The surface that this binder covered was largely helical, a patch of leucine, isoleucine and aromatic side chains bordered by charged and polar groups. It belonged to an HTH AraC/XylS-type domain-containing protein from an unclassified Chryseobacterium. Nothing here was measured at the bench: every structure and every effect on binding was a prediction.

The target sequence was: MSKEIGTDYQLIAAIQKHILQHKGTVSSKDLENFSGYSERHLERKFEDYLGISPKKYTNIIRLHYFLSLMNQGISKENLTTLSYRAGYSDQSHLIREFKKNIGLTPKQYVKTENKMAVNFIEL

The starting design, a three-helix minibinder, was: MSQSEKEFLSGVFYTILKEIDKNIPKKNKNPKHVERVLRAVREGRKALAKGDPEKARRILESI

The predicted pose of the binder on its target:
Amino acid sequence: MSKEIGTDYQLIAAIQKHILQHKGTVSSKDLENFSGYSERHLERKFEDYLGISPKKYTNIIRLHYFLSLMNQGISKENLTTLSYRAGYSDQSHLIREFKKNIGLTPKQYVKTENKMAVNFIEL
Amino acid sequence: MSQSEKEFLSGVFYTILKEIDKNIPKKNKNPKHVERVLRAVREGRKALAKGDPEKARRILESI
Repeated sequence: MSKEIGTDYQLIAAIQKHILQHKGTVSSKDLENFSGYSERHLERKFEDYLGISPKKYTNIIRLHYFLSLMNQGISKENLTTLSYRAGYSDQSHLIREFKKNIGLTPKQYVKTENKMAVNFIEL
Repeated sequence: MSQSEKEFLSGVFYTILKEIDKNIPKKNKNPKHVERVLRAVREGRKALAKGDPEKARRILESI
């Protein structure tokens, strides 16, 4: 494996680990400070190596962290509380991201009998 | 770790796969990197099926 590929790979892996470790609760500025690279540079590297942006990756991690909290039965807490625990700025922010990625609002998702089809995991 | 961790990682791998498939990430036309990511996702899912979420997490961290 070439040094050039390994160096870029190590950078991307470090950023992925950082995002994952913080459950997606990181900003572009946090990533710039962590890596020493500009947002534009990081975006270019992420899209080249992963095919998705750091922002998209971060949003995916945060969304699935929220889903894990909700599925653990913490759903007895109101949606506002869960939104803040998962690192969303407010309930409206969560609902927007949830609907964009899942296709339903959190309220609709809780009521569906076929949650497996919504998350649709085909192996 | 827990069933929750398994579900978290499974959902993350699935959503990454769907995003790559949507053509938006395909602005990057490096098939070598796309193939690497697809292999990593498959290996991560395999690790989850074997009950090894720690391995799956390590794979995710190093995609």

The binder's first helix lay along the target's I60, I61 and H64, its second met D48, Y49 and L50, and its third reached Q16, K17 and L20. Each variant was compared with the parent sequence, meaning the best design up to that point. All mutations were in the binder.

E61M was predicted to diminish binding. In the third helix, methionine rested against the target's K17 and L20 just as glutamate had, and the binder's N23 even gained a hydrogen bond to the backbone of target G51. Losing a negative charge beside the lysine may have been the cost. The parent sequence stayed.

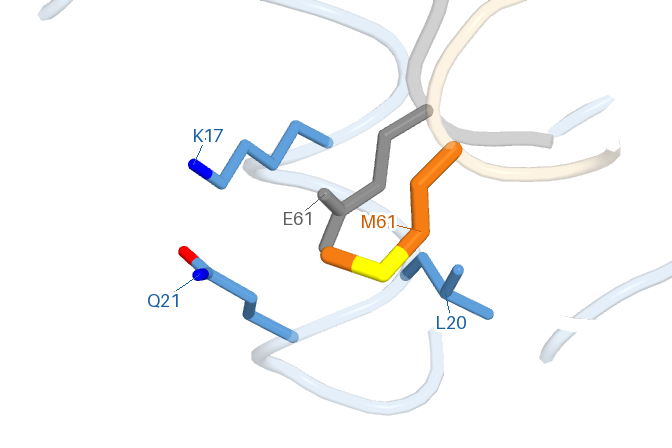
E61M near target K17, L20 and Q21, with the old side chain gray, the new one orange and target residues blue. The close-ups each come from a single predicted structure, whose polar contacts are dashed; the text follows the consensus of the predictions, so the two can differ.

L60V+S62D+I63T, at the binder's C-terminus, was predicted to be severely damaging. In the parent, L60 had touched target L20 and Y57, I63 had touched L50, and the backbones of L60 and S62 had hydrogen-bonded to target Q16 and Y9. The variant could not be placed reliably. Shrinking two hydrophobic side chains was a plausible cause, though no mutation could be singled out.

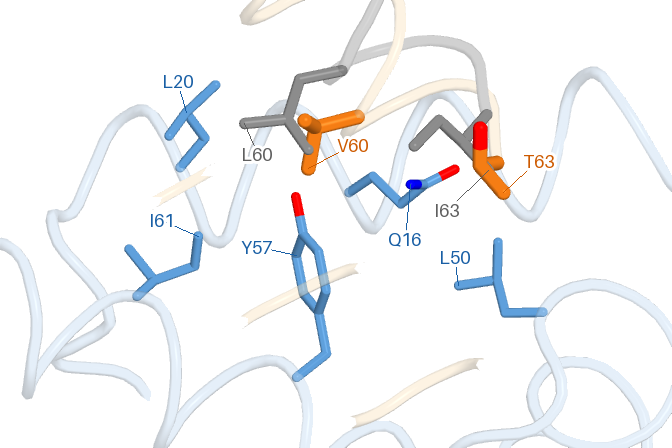
L60V and I63T overlaid on the parent pose, near target Q16, L20, L50 and Y57.

With E61R, the design was expected to be a much weaker binder. No trustworthy complex emerged, but the mutation replaced an acid beside the target's K17 with a positive charge, which suggested repulsion.

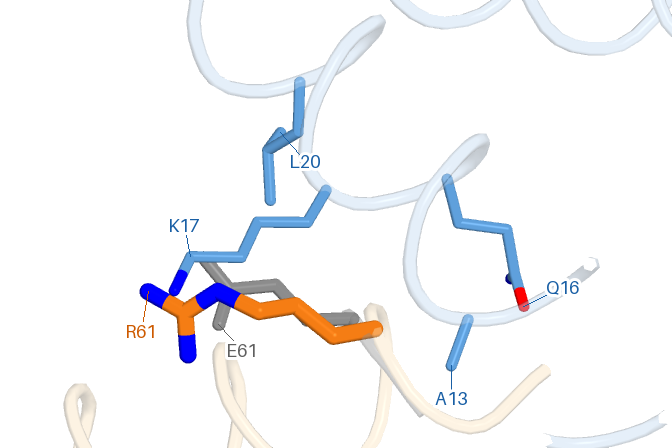
E61R overlaid on the parent pose, near target Q16, K17 and L20.

T15D, in the first helix, was predicted to strengthen binding. Threonine had touched target I60 and hydrogen-bonded to H64. Aspartate kept both interactions and also settled against the histidine, perhaps because a carboxylate is a good partner for an imidazole ring. This variant became the parent sequence.

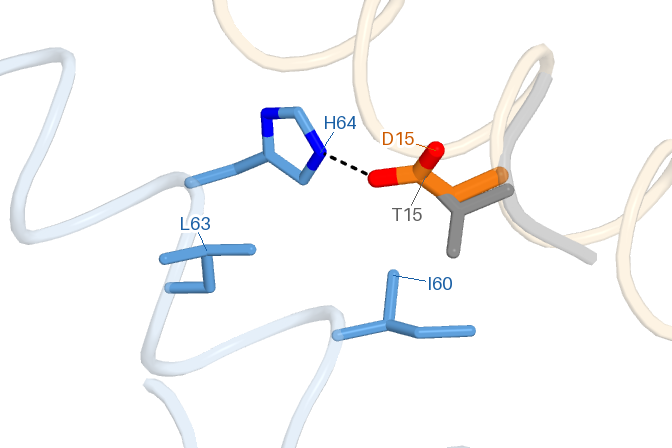
T15D beside target I60, L63 and H64.

E19D+L60F+E61Q was predicted to weaken binding sharply. The parent's E19, in the first helix, had formed a salt bridge with target K56, while L60 lay against L20 and E61 now only grazed the area around K17. The variant's position was uncertain. A shorter acid, a bulkier hydrophobe and a lost charge could each have contributed.

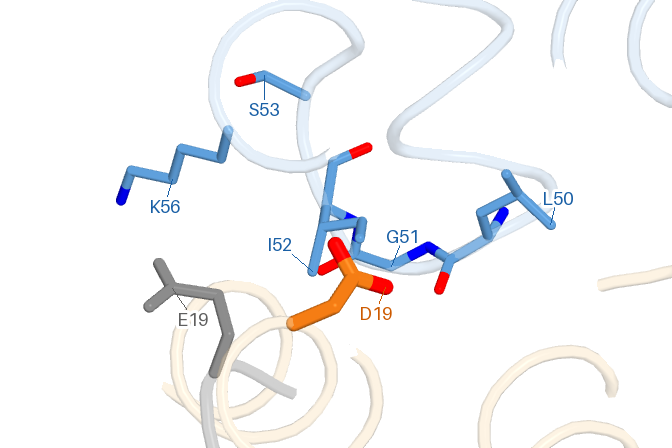
E19D overlaid on the parent pose, near target I52 and K56.

R36K, in the second helix, was predicted to be tolerated. Arginine had leaned on target Y9 and hydrogen-bonded to the backbone of Y49, whereas lysine held no lasting contact. The binder's H33 picked up Y9, which may have compensated. With no clear gain, the mutation was set aside.

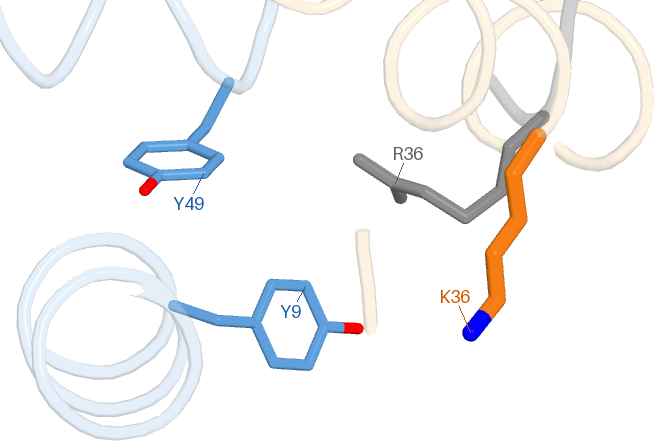
R36K near target Y9 and Y49.

With N30D, the modelled interface deteriorated. This loop residue only brushed the target's D48, whether as asparagine or aspartate. Bringing two acids together may have been unfavorable, although so light a contact offered little evidence.

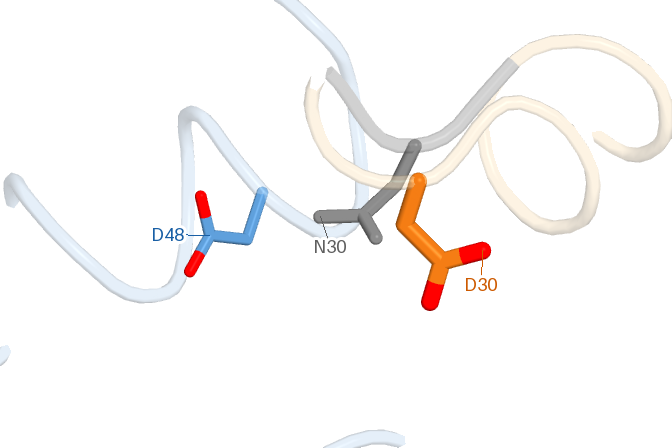
N30D near target D48.

E35R left predicted binding essentially unchanged and was not kept. Neither side chain at this second-helix position engaged the target steadily, which probably explained why reversing the charge mattered so little.

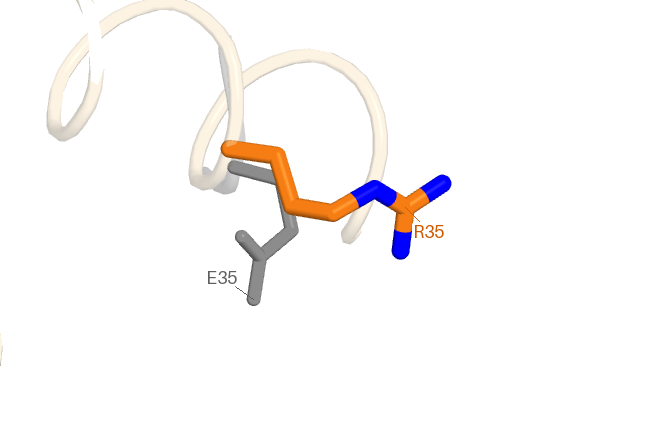
E35R, with no target residue close enough to be drawn.

E61R, this time in the parent carrying T15D, was again predicted to be highly damaging. The glutamate had only skimmed target A13, Q16, K17 and L20, yet with arginine there the binder had no dependable placement. Charges act beyond touching distance, so repulsion from K17 remained a reasonable reading.

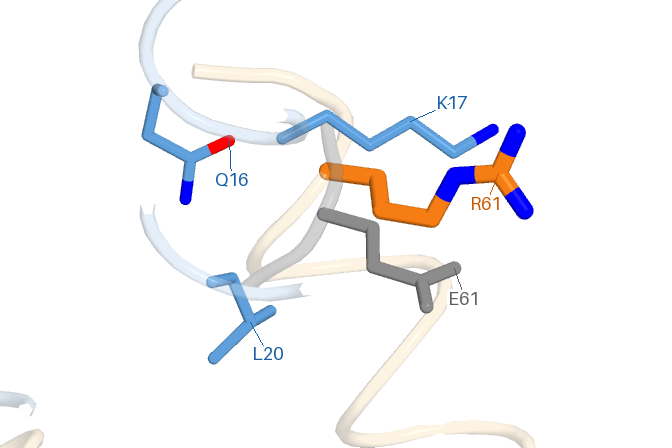
E61R overlaid on the pose of the T15D parent, near target Q16, K17 and L20.

F8W was predicted to diminish binding greatly. In the first helix, phenylalanine had nestled among the target's L20, I61, H64 and Y65. Tryptophan kept L20 and H64 but gave up I61 and Y65 and reached S68 instead. The larger ring apparently could not sit in the same hollow.

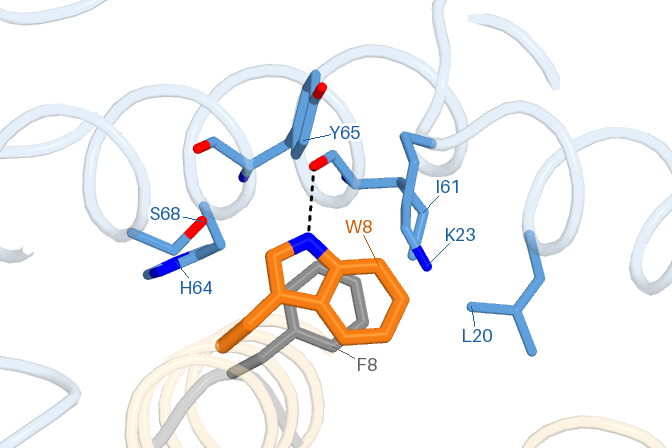
F8W among target L20, I61, H64, Y65 and S68.

S4Y was predicted to be neutral. Near the start of the first helix, serine's hydrogen bond to target Q72 gave way to tyrosine lying against N71 and Q72. It looked like an even trade at the rim of the site, and the parent sequence was retained.

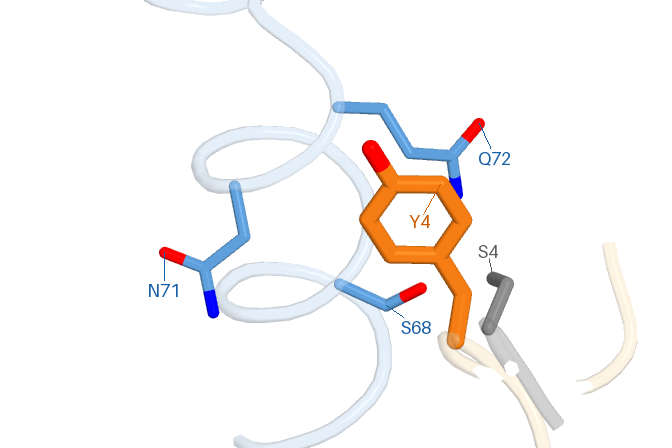
S4Y near target S68, N71 and Q72.

With I20M+R36L+E61D, the modelled interface deteriorated badly. Methionine in the first helix skirted target L50, G51 and I52 as lightly as isoleucine had. Leucine lost the arginine's contacts with Y9 and Y49, and aspartate no longer reached K17. The binder also shifted, and its F8 lost touch with target I61. The blame could not be divided, but keeping an acid at 61 was not enough to protect this combination.

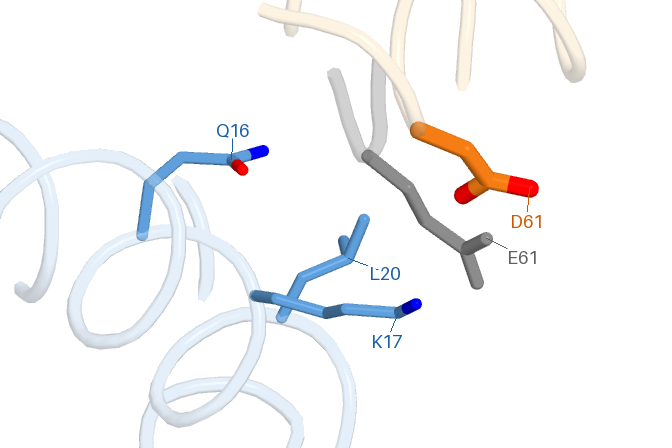
E61D near target Q16, K17 and L20.

R36Q+L60I+E61L was also expected to be a far weaker binder. It replaced the arginine at target Y9 and Y49, reshaped the side chain against L20 and removed the acid near K17. No credible arrangement was found, so the new contacts were unknown. The lost acid was one suspect, given the earlier result with methionine.

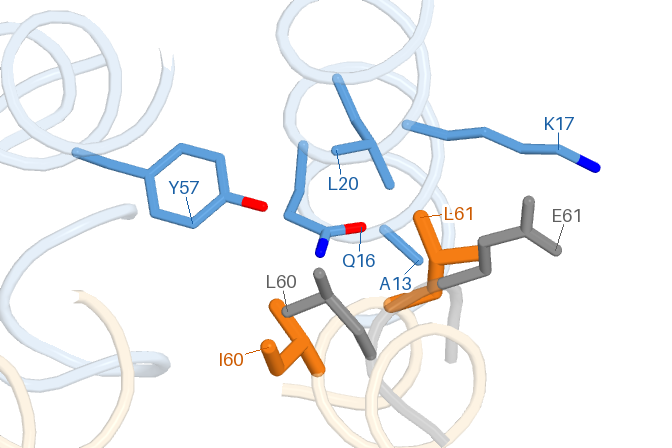
L60I and E61L overlaid on the parent pose, near target Q16, K17, L20 and Y57.

V12A+R36K+S62G was predicted to boost binding greatly. In the first helix, valine had touched target I60, I61 and H64, while alanine touched only H64. K36 just brushed Y49, and G62 gave up the backbone hydrogen bond to Y9. Elsewhere, the binder's F8 gained target K23, L9 gained L20 and I16 gained I60, although the salt bridge from E19 to K56 and the hydrogen bond from S4 to Q72 were lost.

The smaller residue at 12 may have let the helix settle and its neighbors engage. R36K alone had been neutral, but V12A and S62G were never separated, so the credit belonged to the combination. All three were carried into the new parent sequence.

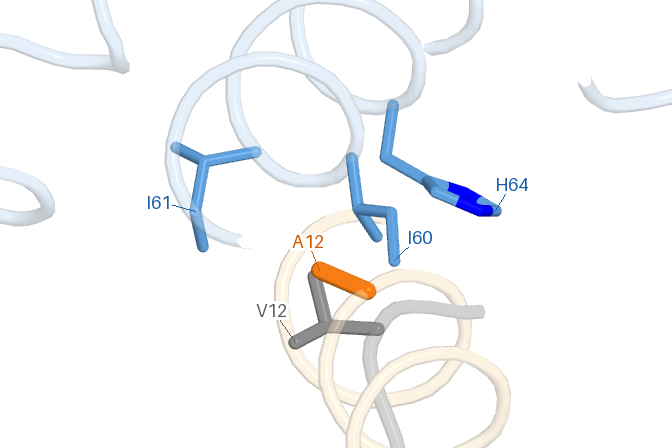
V12A beside target I60, I61 and H64.

K27D was predicted to weaken binding drastically. At the end of the first helix, lysine had formed a salt bridge with target E47 and rested against G51. The variant could not be positioned with confidence, plausibly because aspartate turned an attraction into a repulsion near E47 and D48.

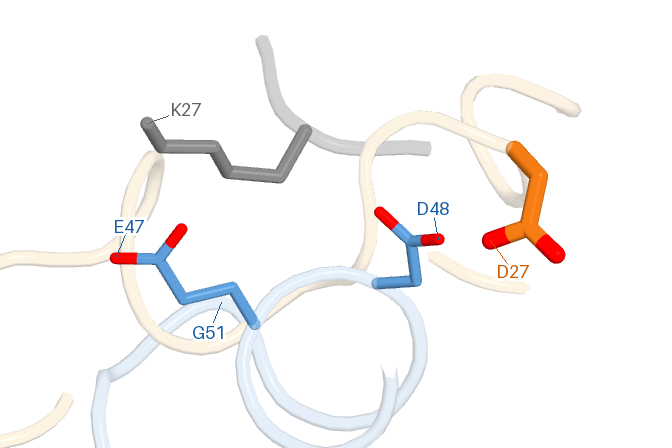
K27D overlaid on the parent pose, near target E47, D48 and G51.

S4Q+G11N+E61W was predicted to be very damaging. In the parent, S4 had touched target Q72, the backbone of G11 had hydrogen-bonded to H64, and E61 had lain against Q16 and K17. No reliable complex was obtained. A side chain at 11 could have crowded the histidine, and tryptophan removed the acid near K17, but these effects could not be told apart.

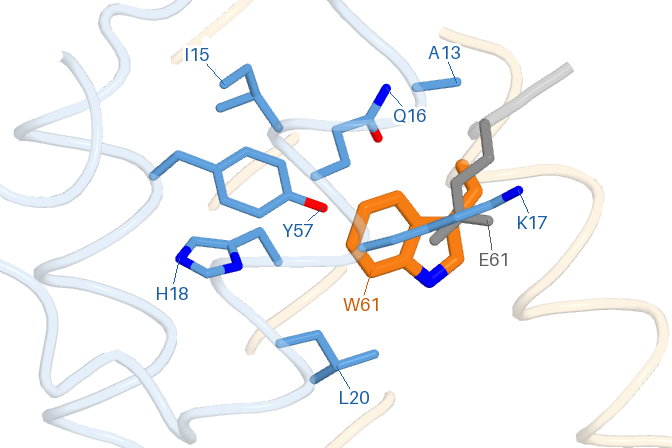
E61W overlaid on the parent pose, near target Q16, K17 and L20.

I20F+K27S+N28F was predicted to diminish binding severely. The parent's I20 had fitted against target L50 and I52, K27 had paired with E47, and N28, in the following loop, had hydrogen-bonded to the backbone of D48. The variant's placement was unresolved. Trading those polar interactions away while adding two bulky rings probably suited this edge poorly.

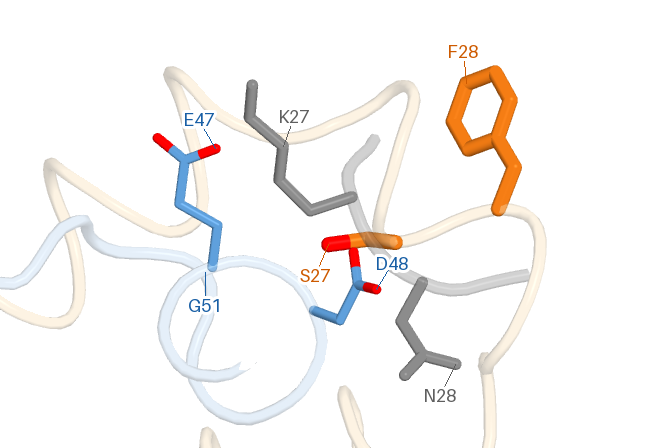
N28F and K27S overlaid on the parent pose, near target E47, D48 and G51.

The best design overall was therefore V12A+T15D+R36K+S62G, which had a confidently modelled interface and was expected to be a much stronger binder than the start.

Its sequence was: MSQSEKEFLSGAFYDILKEIDKNIPKKNKNPKHVEKVLRAVREGRKALAKGDPEKARRILEGI

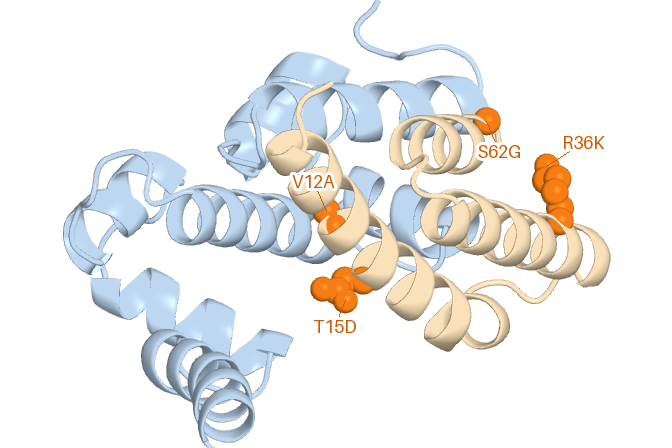
The final complex, with the target pale blue, the binder pale orange and the side chains that differ from the start as orange spheres.

Taken together, the predictions favored a first helix that carried most of the interface. They preferred phenylalanine to tryptophan at binder position 8, among target L20, I61, H64 and Y65. Facing H64, they favored aspartate at 15, with small residues at 11 and 12, although those two were only changed in combinations. The best model also placed binder L9 and F13 against target L20, I16 against Y57, I60 and I61, and I20 and I24 against L50.

Around that hydrophobic center, the predictions favored complementary charges: lysine at binder position 27 for target E47, and glutamate at 61 near K17. Binder positions 4, 35 and 36 accepted the single substitutions tried. The changes to avoid, on this computed evidence, were a larger ring at 8, an acid at 27 or 30, and the replacement of E61, above all by arginine.